Target, a bacterial SRPBCC family protein: MKVSTQIDINSTKEKVWQVITDIENSANVISGIINIEILHPAEGDFVGLKWRETRKMFGKEAQEIMWITDSKEVHYYQTRAESHGAVYISRLAITEKNNDVVTLEMSFEGQSITLMAKIMSGIFSIFMKKSMRKALEIDLQDIKNYCEAN

Starting design, a 92-residue minibinder: SKLTKKEKIILKLAEIIKGYDEEGLEELMEQILKEALEEVRKRKKSKKDKELEKILEQLIREEKDFAKSPMFQAFVAFLEEERAKLKKKLKQ

Structure prediction before any mutation:
Amino acid sequence: MKVSTQIDINSTKEKVWQVITDIENSANVISGIINIEILHPAEGDFVGLKWRETRKMFGKEAQEIMWITDSKEVHYYQTRAESHGAVYISRLAITEKNNDVVTLEMSFEGQSITLMAKIMSGIFSIFMKKSMRKALEIDLQDIKNYCEAN
Amino acid sequence: SKLTKKEKIILKLAEIIKGYDEEGLEELMEQILKEALEEVRKRKKSKKDKELEKILEQLIREEKDFAKSPMFQAFVAFLEEERAKLKKKLKQ
Repeated sequence: MKVSTQIDINSTKEKVWQVITDIENSANVISGIINIEILHPAEGDFVGLKWRETRKMFGKEAQEIMWITDSKEVHYYQTRAESHGAVYISRLAITEKNNDVVTLEMSFEGQSITLMAKIMSGIFSIFMKKSMRKALEIDLQDIKNYCEAN
Repeated sequence: SKLTKKEKIILKLAEIIKGYDEEGLEELMEQILKEALEEVRKRKKSKKDKELEKILEQLIREEKDFAKSPMFQAFVAFLEEERAKLKKKLKQ
């Protein structure tokens, strides 16, 4: 299952980058995040930062361990989570629209490892894709609100 | 006013899972898969039945761990939310 959405933010790419890479502060930025617990610091670069994230999804708490696998400063980073027969890849990418506006794109992709995950991913895509895209839109709106207020 | 085909399926799924906790849903999934496997084994005749038997055996091995996944639990929670919305829609 693959979903992607984007938002325009009235800010600089440097400010947006500062906000989205401050993983430990994410619970204060993103309304759906309840808690962040750093499990492993980055080794001199953003890549390798690993954390446990607690989120509220459809009224229920869920936890996931994820880490930074790729990053290009002030452009994008990519996260990975491995969970119960699936791999989840997230990406946040910044594109300048002009000097005062950036576009922030968030994408989420599930890759199935087990047969059960493969079958269920098809079902999730049929029924949940729109709701999952909406969840990304809320996260992007929270980031926008935070950047524009601070 | 009228439910779409997708919405009807969502409501049916939500009614089936209503009242089950995580362990109950895992047990229900296991039971469904085991009953399907038993039915396929009674047939024993074709290449397709042998392939389906292997698929069902693999799903049975995977289902307990899968039932714990945050994505599956999110799907269950999604169905519960949709049930409430769709029942309200039907009363309008």

The site is largely hydrophobic. The four-helix binder covers a helical stretch of the target that includes Leu115, Met116, Met120, Phe124 and Phe127, and reaches the loop residues Phe58 and His84 and the strand residues Met57, Lys60, Tyr88 and Phe108. All structures and outcomes below are computed, and none comes from an assay.

Each mutant is built on and compared with the baseline, the best design so far. Substitutions always refer to the binder.

## Mutant 1: E51K, S69A

Binder Glu51, in helix 3, makes no lasting target contact, while Ser69, in the following loop, rests against target His84. With E51K and S69A, predicted binding suffers greatly. No reliable binding pose emerges, a loss that the modest original contacts do not explain. The starting design remains the baseline.

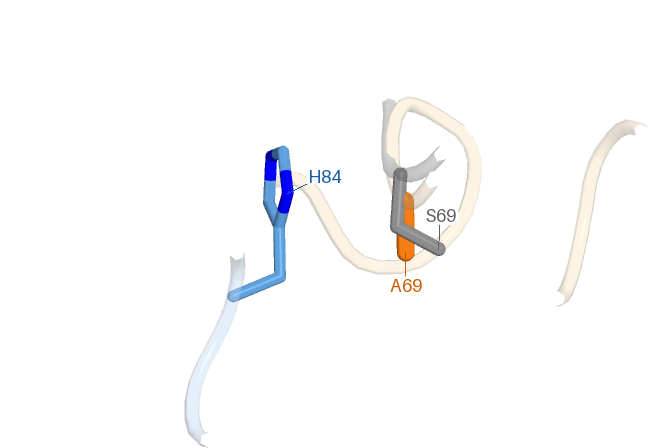
S69A beside target His84, with the old side chain in gray, the new one in orange and the target in blue. These views use one predicted model apiece and draw its polar contacts as dashes; the text goes by what most predictions agree on, which may be fewer bonds.

## Mutant 2: M29F, S69A, A74W

Binder Met29 in helix 2 touches target Met116, Ser69 touches target His84, and Ala74 in helix 4 meets target Met57 and Phe58. The prediction for M29F, S69A and A74W is essentially no change from the baseline. Trp74 adds target Arg55, Lys60 and Ala62 and hydrogen-bonds to the Lys60 backbone. Ala69 keeps His84, but Phe29 has no stable partner. Gains and losses may cancel, and nothing is carried forward.

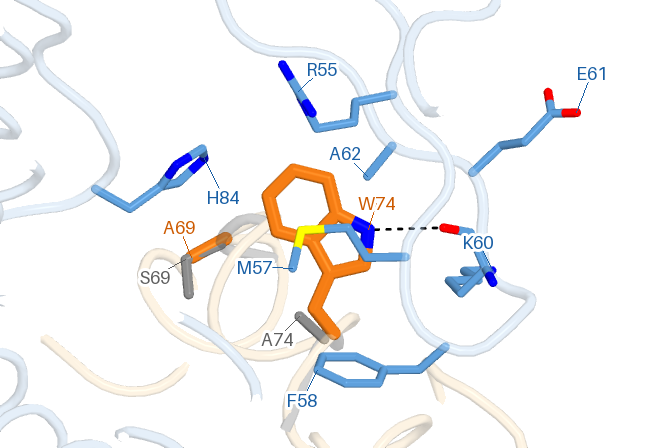
A74W and S69A with target Arg55, Met57, Phe58, Lys60, Ala62 and His84.

## Mutant 3: E62N, D65V

In binder helix 3, Glu62 lies against target Thr114, Leu115 and Met116, hydrogen-bonding to the backbone of the last two, and Asp65 touches target His84. After E62N and D65V, modelled binding deteriorates sharply. The binder cannot be placed with confidence, and the pair is dropped. Asparagine may be too short to keep the backbone bonds, although its effect cannot be separated from that of valine.

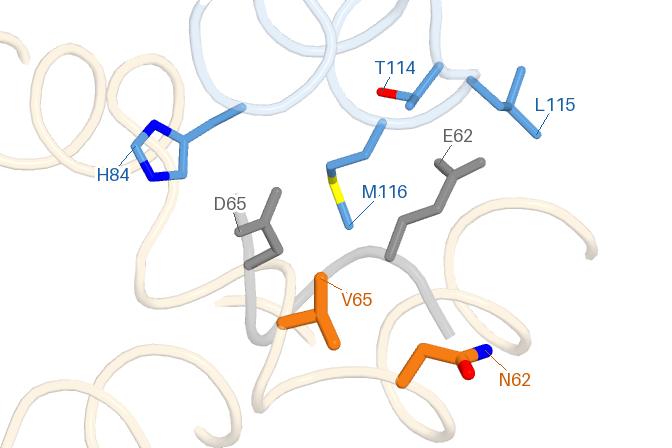
E62N and D65V laid onto the earlier design's pose, with target His84, Thr114, Leu115 and Met116.

## Mutant 4: F75L, E81N

In binder helix 4, Phe75 sits among target Ile123, Phe124, Phe127 and Met128, and Glu81 touches target Phe58. With F75L and E81N, computed affinity falls far below the baseline, which stands. No dependable pose is found. Leucine may underfill the hydrophobic patch, and E81N may also contribute.

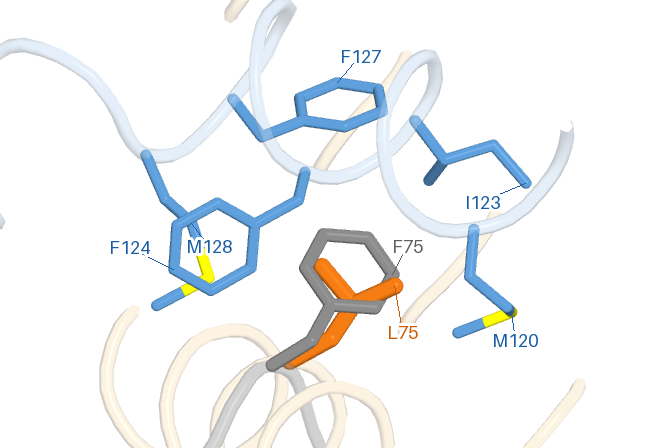
F75L among target Met120, Ile123, Phe124, Phe127 and Met128.

## Mutant 5: I9L, F72P

Binder Ile9 in helix 1 contacts target Phe127, and Phe72 in helix 4 contacts target Met120 and Phe124. The expected affinity of the I9L, F72P mutant is much lower, so it is set aside. Leu9 retains Phe127, but Pro72 only grazes Phe124, and binder Met71 and Phe75 lose target Phe108 and Ile123, respectively. Proline probably both removes aromatic packing and distorts the helix.

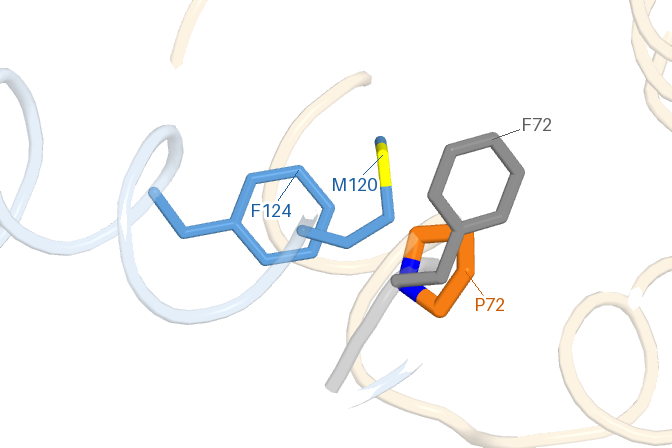
F72P beside target Met120 and Phe124.

## Mutant 6: E51K, E63A

In binder helix 3, Glu51 has no regular target partner and Glu63 only brushes target Met116. E51K and E63A render the binder more potent in the prediction, and both enter the baseline. Neither new residue adds a contact, but binder Asp65 now hydrogen-bonds to target His84, including through backbone. Reduced negative charge might help the helix settle, though neither substitution can be credited alone. Evidently E51K, also present in mutant 1, is not harmful in every setting.

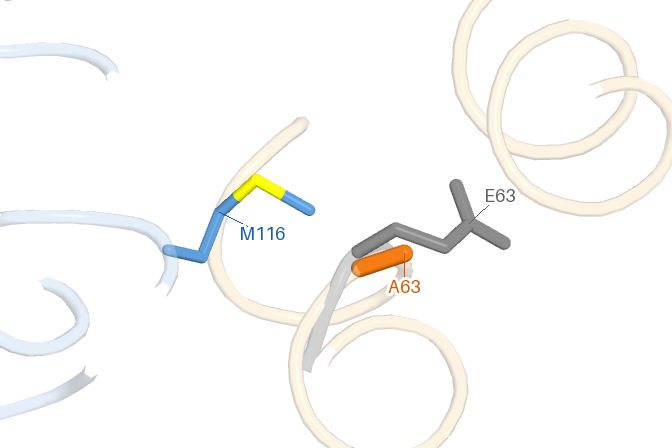
E63A beside target Met116.

## Mutant 7: I9F, I55F, A74Q

Binder Ile9 touches target Phe127, Ile55 in helix 3 now only skims target Leu115, and Ala74 meets target Met57 and Phe58. With I9F, I55F and A74Q, predicted binding suffers badly, and the baseline is kept. The phenylalanines contact Phe127 and Leu115, but Gln74 makes only glancing contacts and binder Asp65 loses its hydrogen bonds. A polar amide may suit this nonpolar patch poorly, or the added rings may shift the binder.

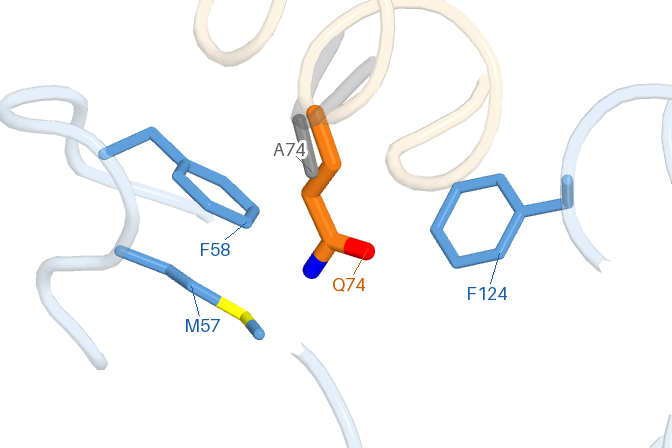
A74Q with target Met57, Phe58 and Phe124.

## Mutant 8: F66I, A74I, E81D

Binder Phe66 in helix 3 spans target Met116, Ala117, Met120 and Phe124. Ala74 meets target Met57 and Phe58, and Glu81 grazes the latter. F66I, A74I and E81D give a large computed regression and are not retained. Ile74 adds target Ala62 and Asp81 touches Phe58, but Ile66 misses Phe124 and binder Asp65 loses its hydrogen bonds. Losing the ring's reach plausibly outweighs the gains.

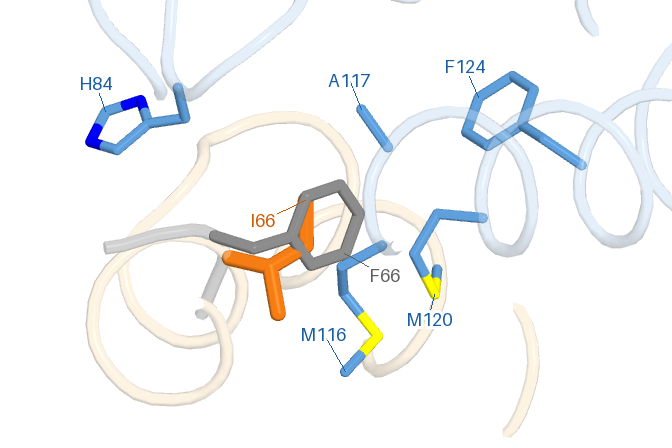
F66I with target His84, Met116, Ala117, Met120 and Phe124.

## Mutant 9: E62Q, E81Y

Binder Glu62 bonds to the backbone of target Leu115 and Met116, whereas Glu81 scarcely reaches target Phe58. After E62Q and E81Y, modelled binding deteriorates severely, leaving no credible pose, and the baseline holds. Glutamine preserves length but not charge, suggesting that these backbone groups at the start of a target helix prefer a carboxylate. The bulky Tyr81 could also be responsible.

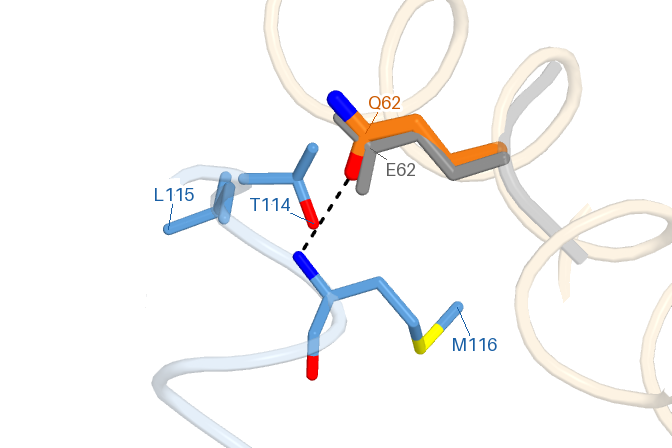
E62Q beside target Thr114, Leu115 and Met116.

## Mutant 10: K6E, F66L, Q73R

Binder Lys6 in helix 1 hydrogen-bonds to the backbone of target Ile126 and touches Phe127. Phe66 covers the patch around target Met120, and Gln73 in helix 4 has no consistent partner. With K6E, F66L and Q73R, predicted affinity decreases steeply, and none is kept. No pose can be assigned confidently. Glutamate cannot replace lysine as a hydrogen-bond donor and leucine is smaller than phenylalanine, so either change could matter.

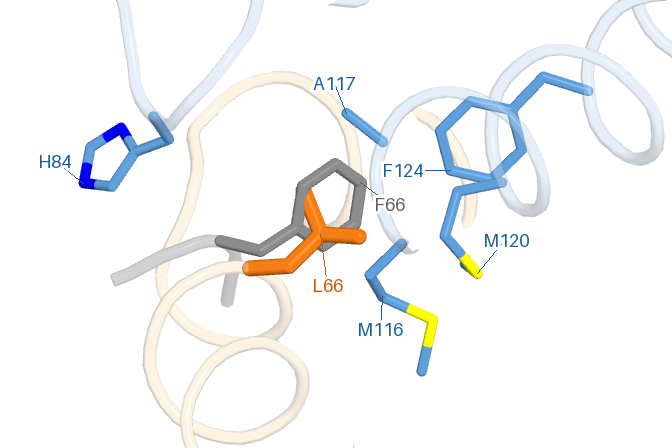
F66L with target His84, Met116, Ala117, Met120 and Phe124.

## Mutant 11: K68A, F78Y

Binder Lys68 in helix 3 leans on target His84, and Phe78 in helix 4 on target Phe58, Phe127 and Met128. The expected affinity of the K68A, F78Y mutant is far lower, leaving the baseline unchanged. Tyr78 adds target Ser131 and a hydrogen bond to the Phe127 backbone. However, Ala68 hardly reaches His84, binder Asp65 loses its hydrogen bonds, and binder Met29 leaves target Met116. The new bond apparently cannot offset these losses.

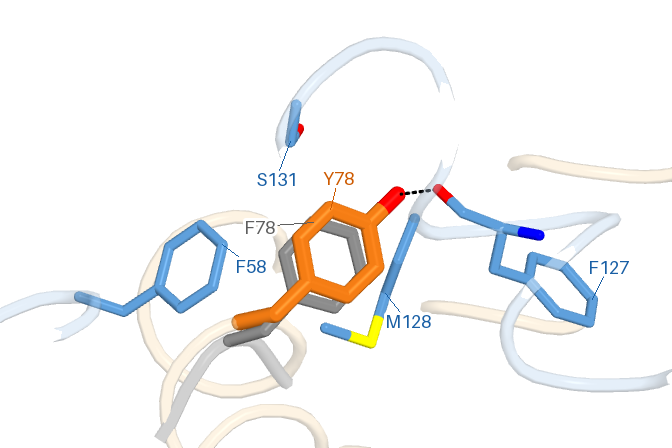
F78Y with target Phe58, Phe127, Met128 and Ser131.

## Mutant 12: D65L, A74M

Binder Asp65 hydrogen-bonds to target His84, and Ala74 touches target Met57 and Phe58. D65L and A74M are predicted to render the binder much less potent and are discarded. Leu65 touches His84 without bonding to it, Met74 keeps only Met57, and several hydrophobic contacts elsewhere disappear. Loss of a polar anchor is a plausible contributor.

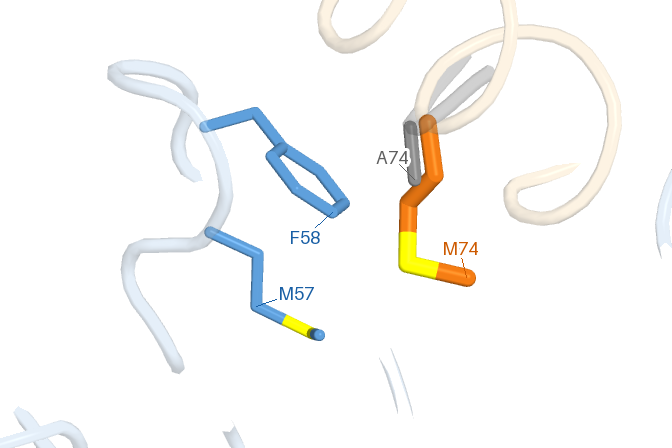
A74M beside target Met57 and Phe58.

## Mutant 13: I55M, M71W

Binder Ile55 skims target Leu115, and Met71 in helix 4 nestles against target Tyr88, Phe108 and Phe124. With I55M and M71W, computed binding suffers, though less than in the preceding mutant, and the baseline stays. Met55 engages Leu115, while Trp71 gains target Met57 and Met132 but loses Phe124. The rigid indole may fit here less well than flexible methionine.

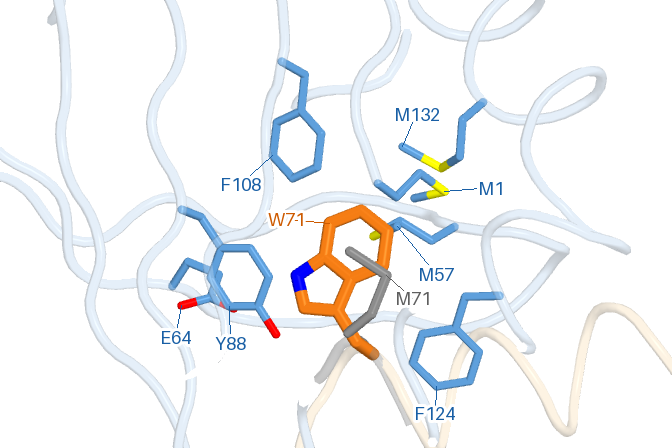
M71W with target Met57, Tyr88, Phe108, Phe124 and Met132.

## Mutant 14: M29F, A74W

Binder Met29 contacts target Met116, and Ala74 contacts target Met57 and Phe58. M29F and A74W give a predicted improvement, and both join the baseline. Phe29 holds Met116, while Trp74 again extends to target Arg55, Lys60 and Ala62 and bonds to the Lys60 backbone. Binder Glu22 gains a salt bridge to Lys60, and binder Pro70 meets target Ala62 and Glu64. Broader coverage of these strands probably helps. Mutant 2 shares both substitutions but includes S69A and lacks E51K and E63A, so the benefit appears to depend on context.

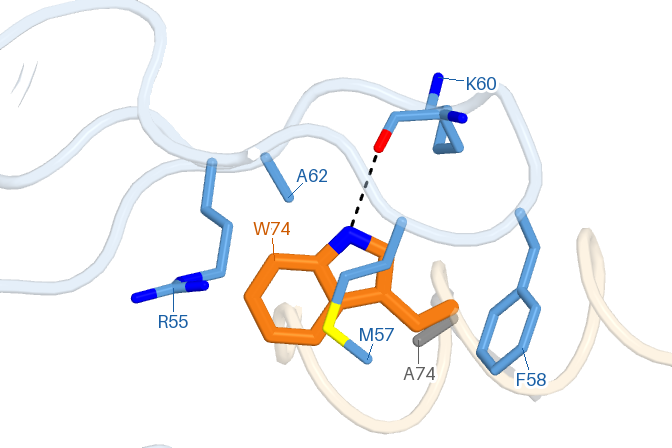
A74W with target Arg55, Met57, Phe58, Lys60 and Ala62.

## Mutant 15: I9V, I17V, E22D

In binder helix 1, Ile9 touches target Phe127 and Ile17 has no persistent target contact. Glu22 in helix 2 pairs with target Lys60. After I9V, I17V and E22D, modelled binding improves, and all three are kept. Val9 and Asp22 retain the same partners and Val17 gains none, so the contacts do not explain the gain.

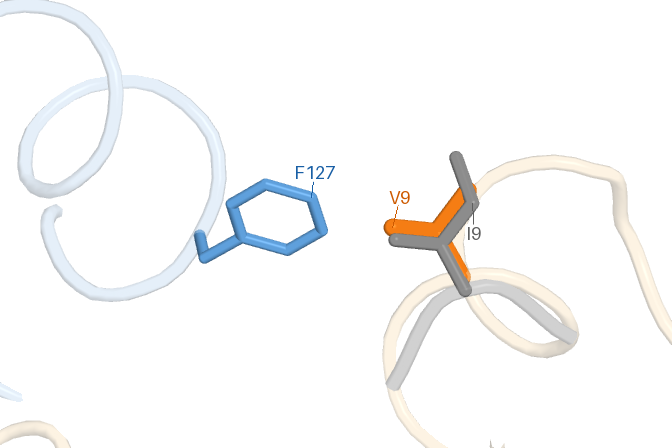
I9V beside target Phe127.

## Final design and target preferences

The best design is mutant 15, carrying I9V, I17V, E22D, M29F, E51K, E63A and A74W. Its interface is confidently modelled, and its predicted binding is far better than that of the starting design.

Final sequence: SKLTKKEKVILKLAEIVKGYDDEGLEELFEQILKEALEEVRKRKKSKKDKKLEKILEQLIREAKDFAKSPMFQWFVAFLEEERAKLKKKLKQ

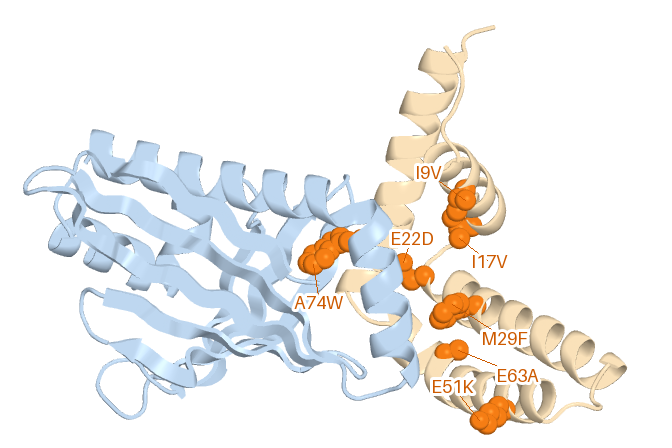
The final complex, with the target in pale blue, the binder in pale orange and side chains that differ from the start as orange spheres.

The predictions favor a binder with phenylalanines at 66, 72, 75 and 78 against the target's hydrophobic helical surface, a flexible methionine at 71, and tryptophan at 74 spread around target Met57 and Lys60. Around this core they favor polar anchors: binder Glu62 at the backbone of target Leu115 and Met116, Asp65 at target His84 with Lys68 and Ser69 alongside, Lys6 at the backbone of target Ile126, and an acidic residue at 22 opposite target Lys60.

They disfavor mutants that shrink the core aromatics, put proline in helix 4, remove the carboxylate at 62 or 65, or enlarge residue 71 or 78, even where new contacts form. Because every mutant combines substitutions, these preferences at single positions remain inferences.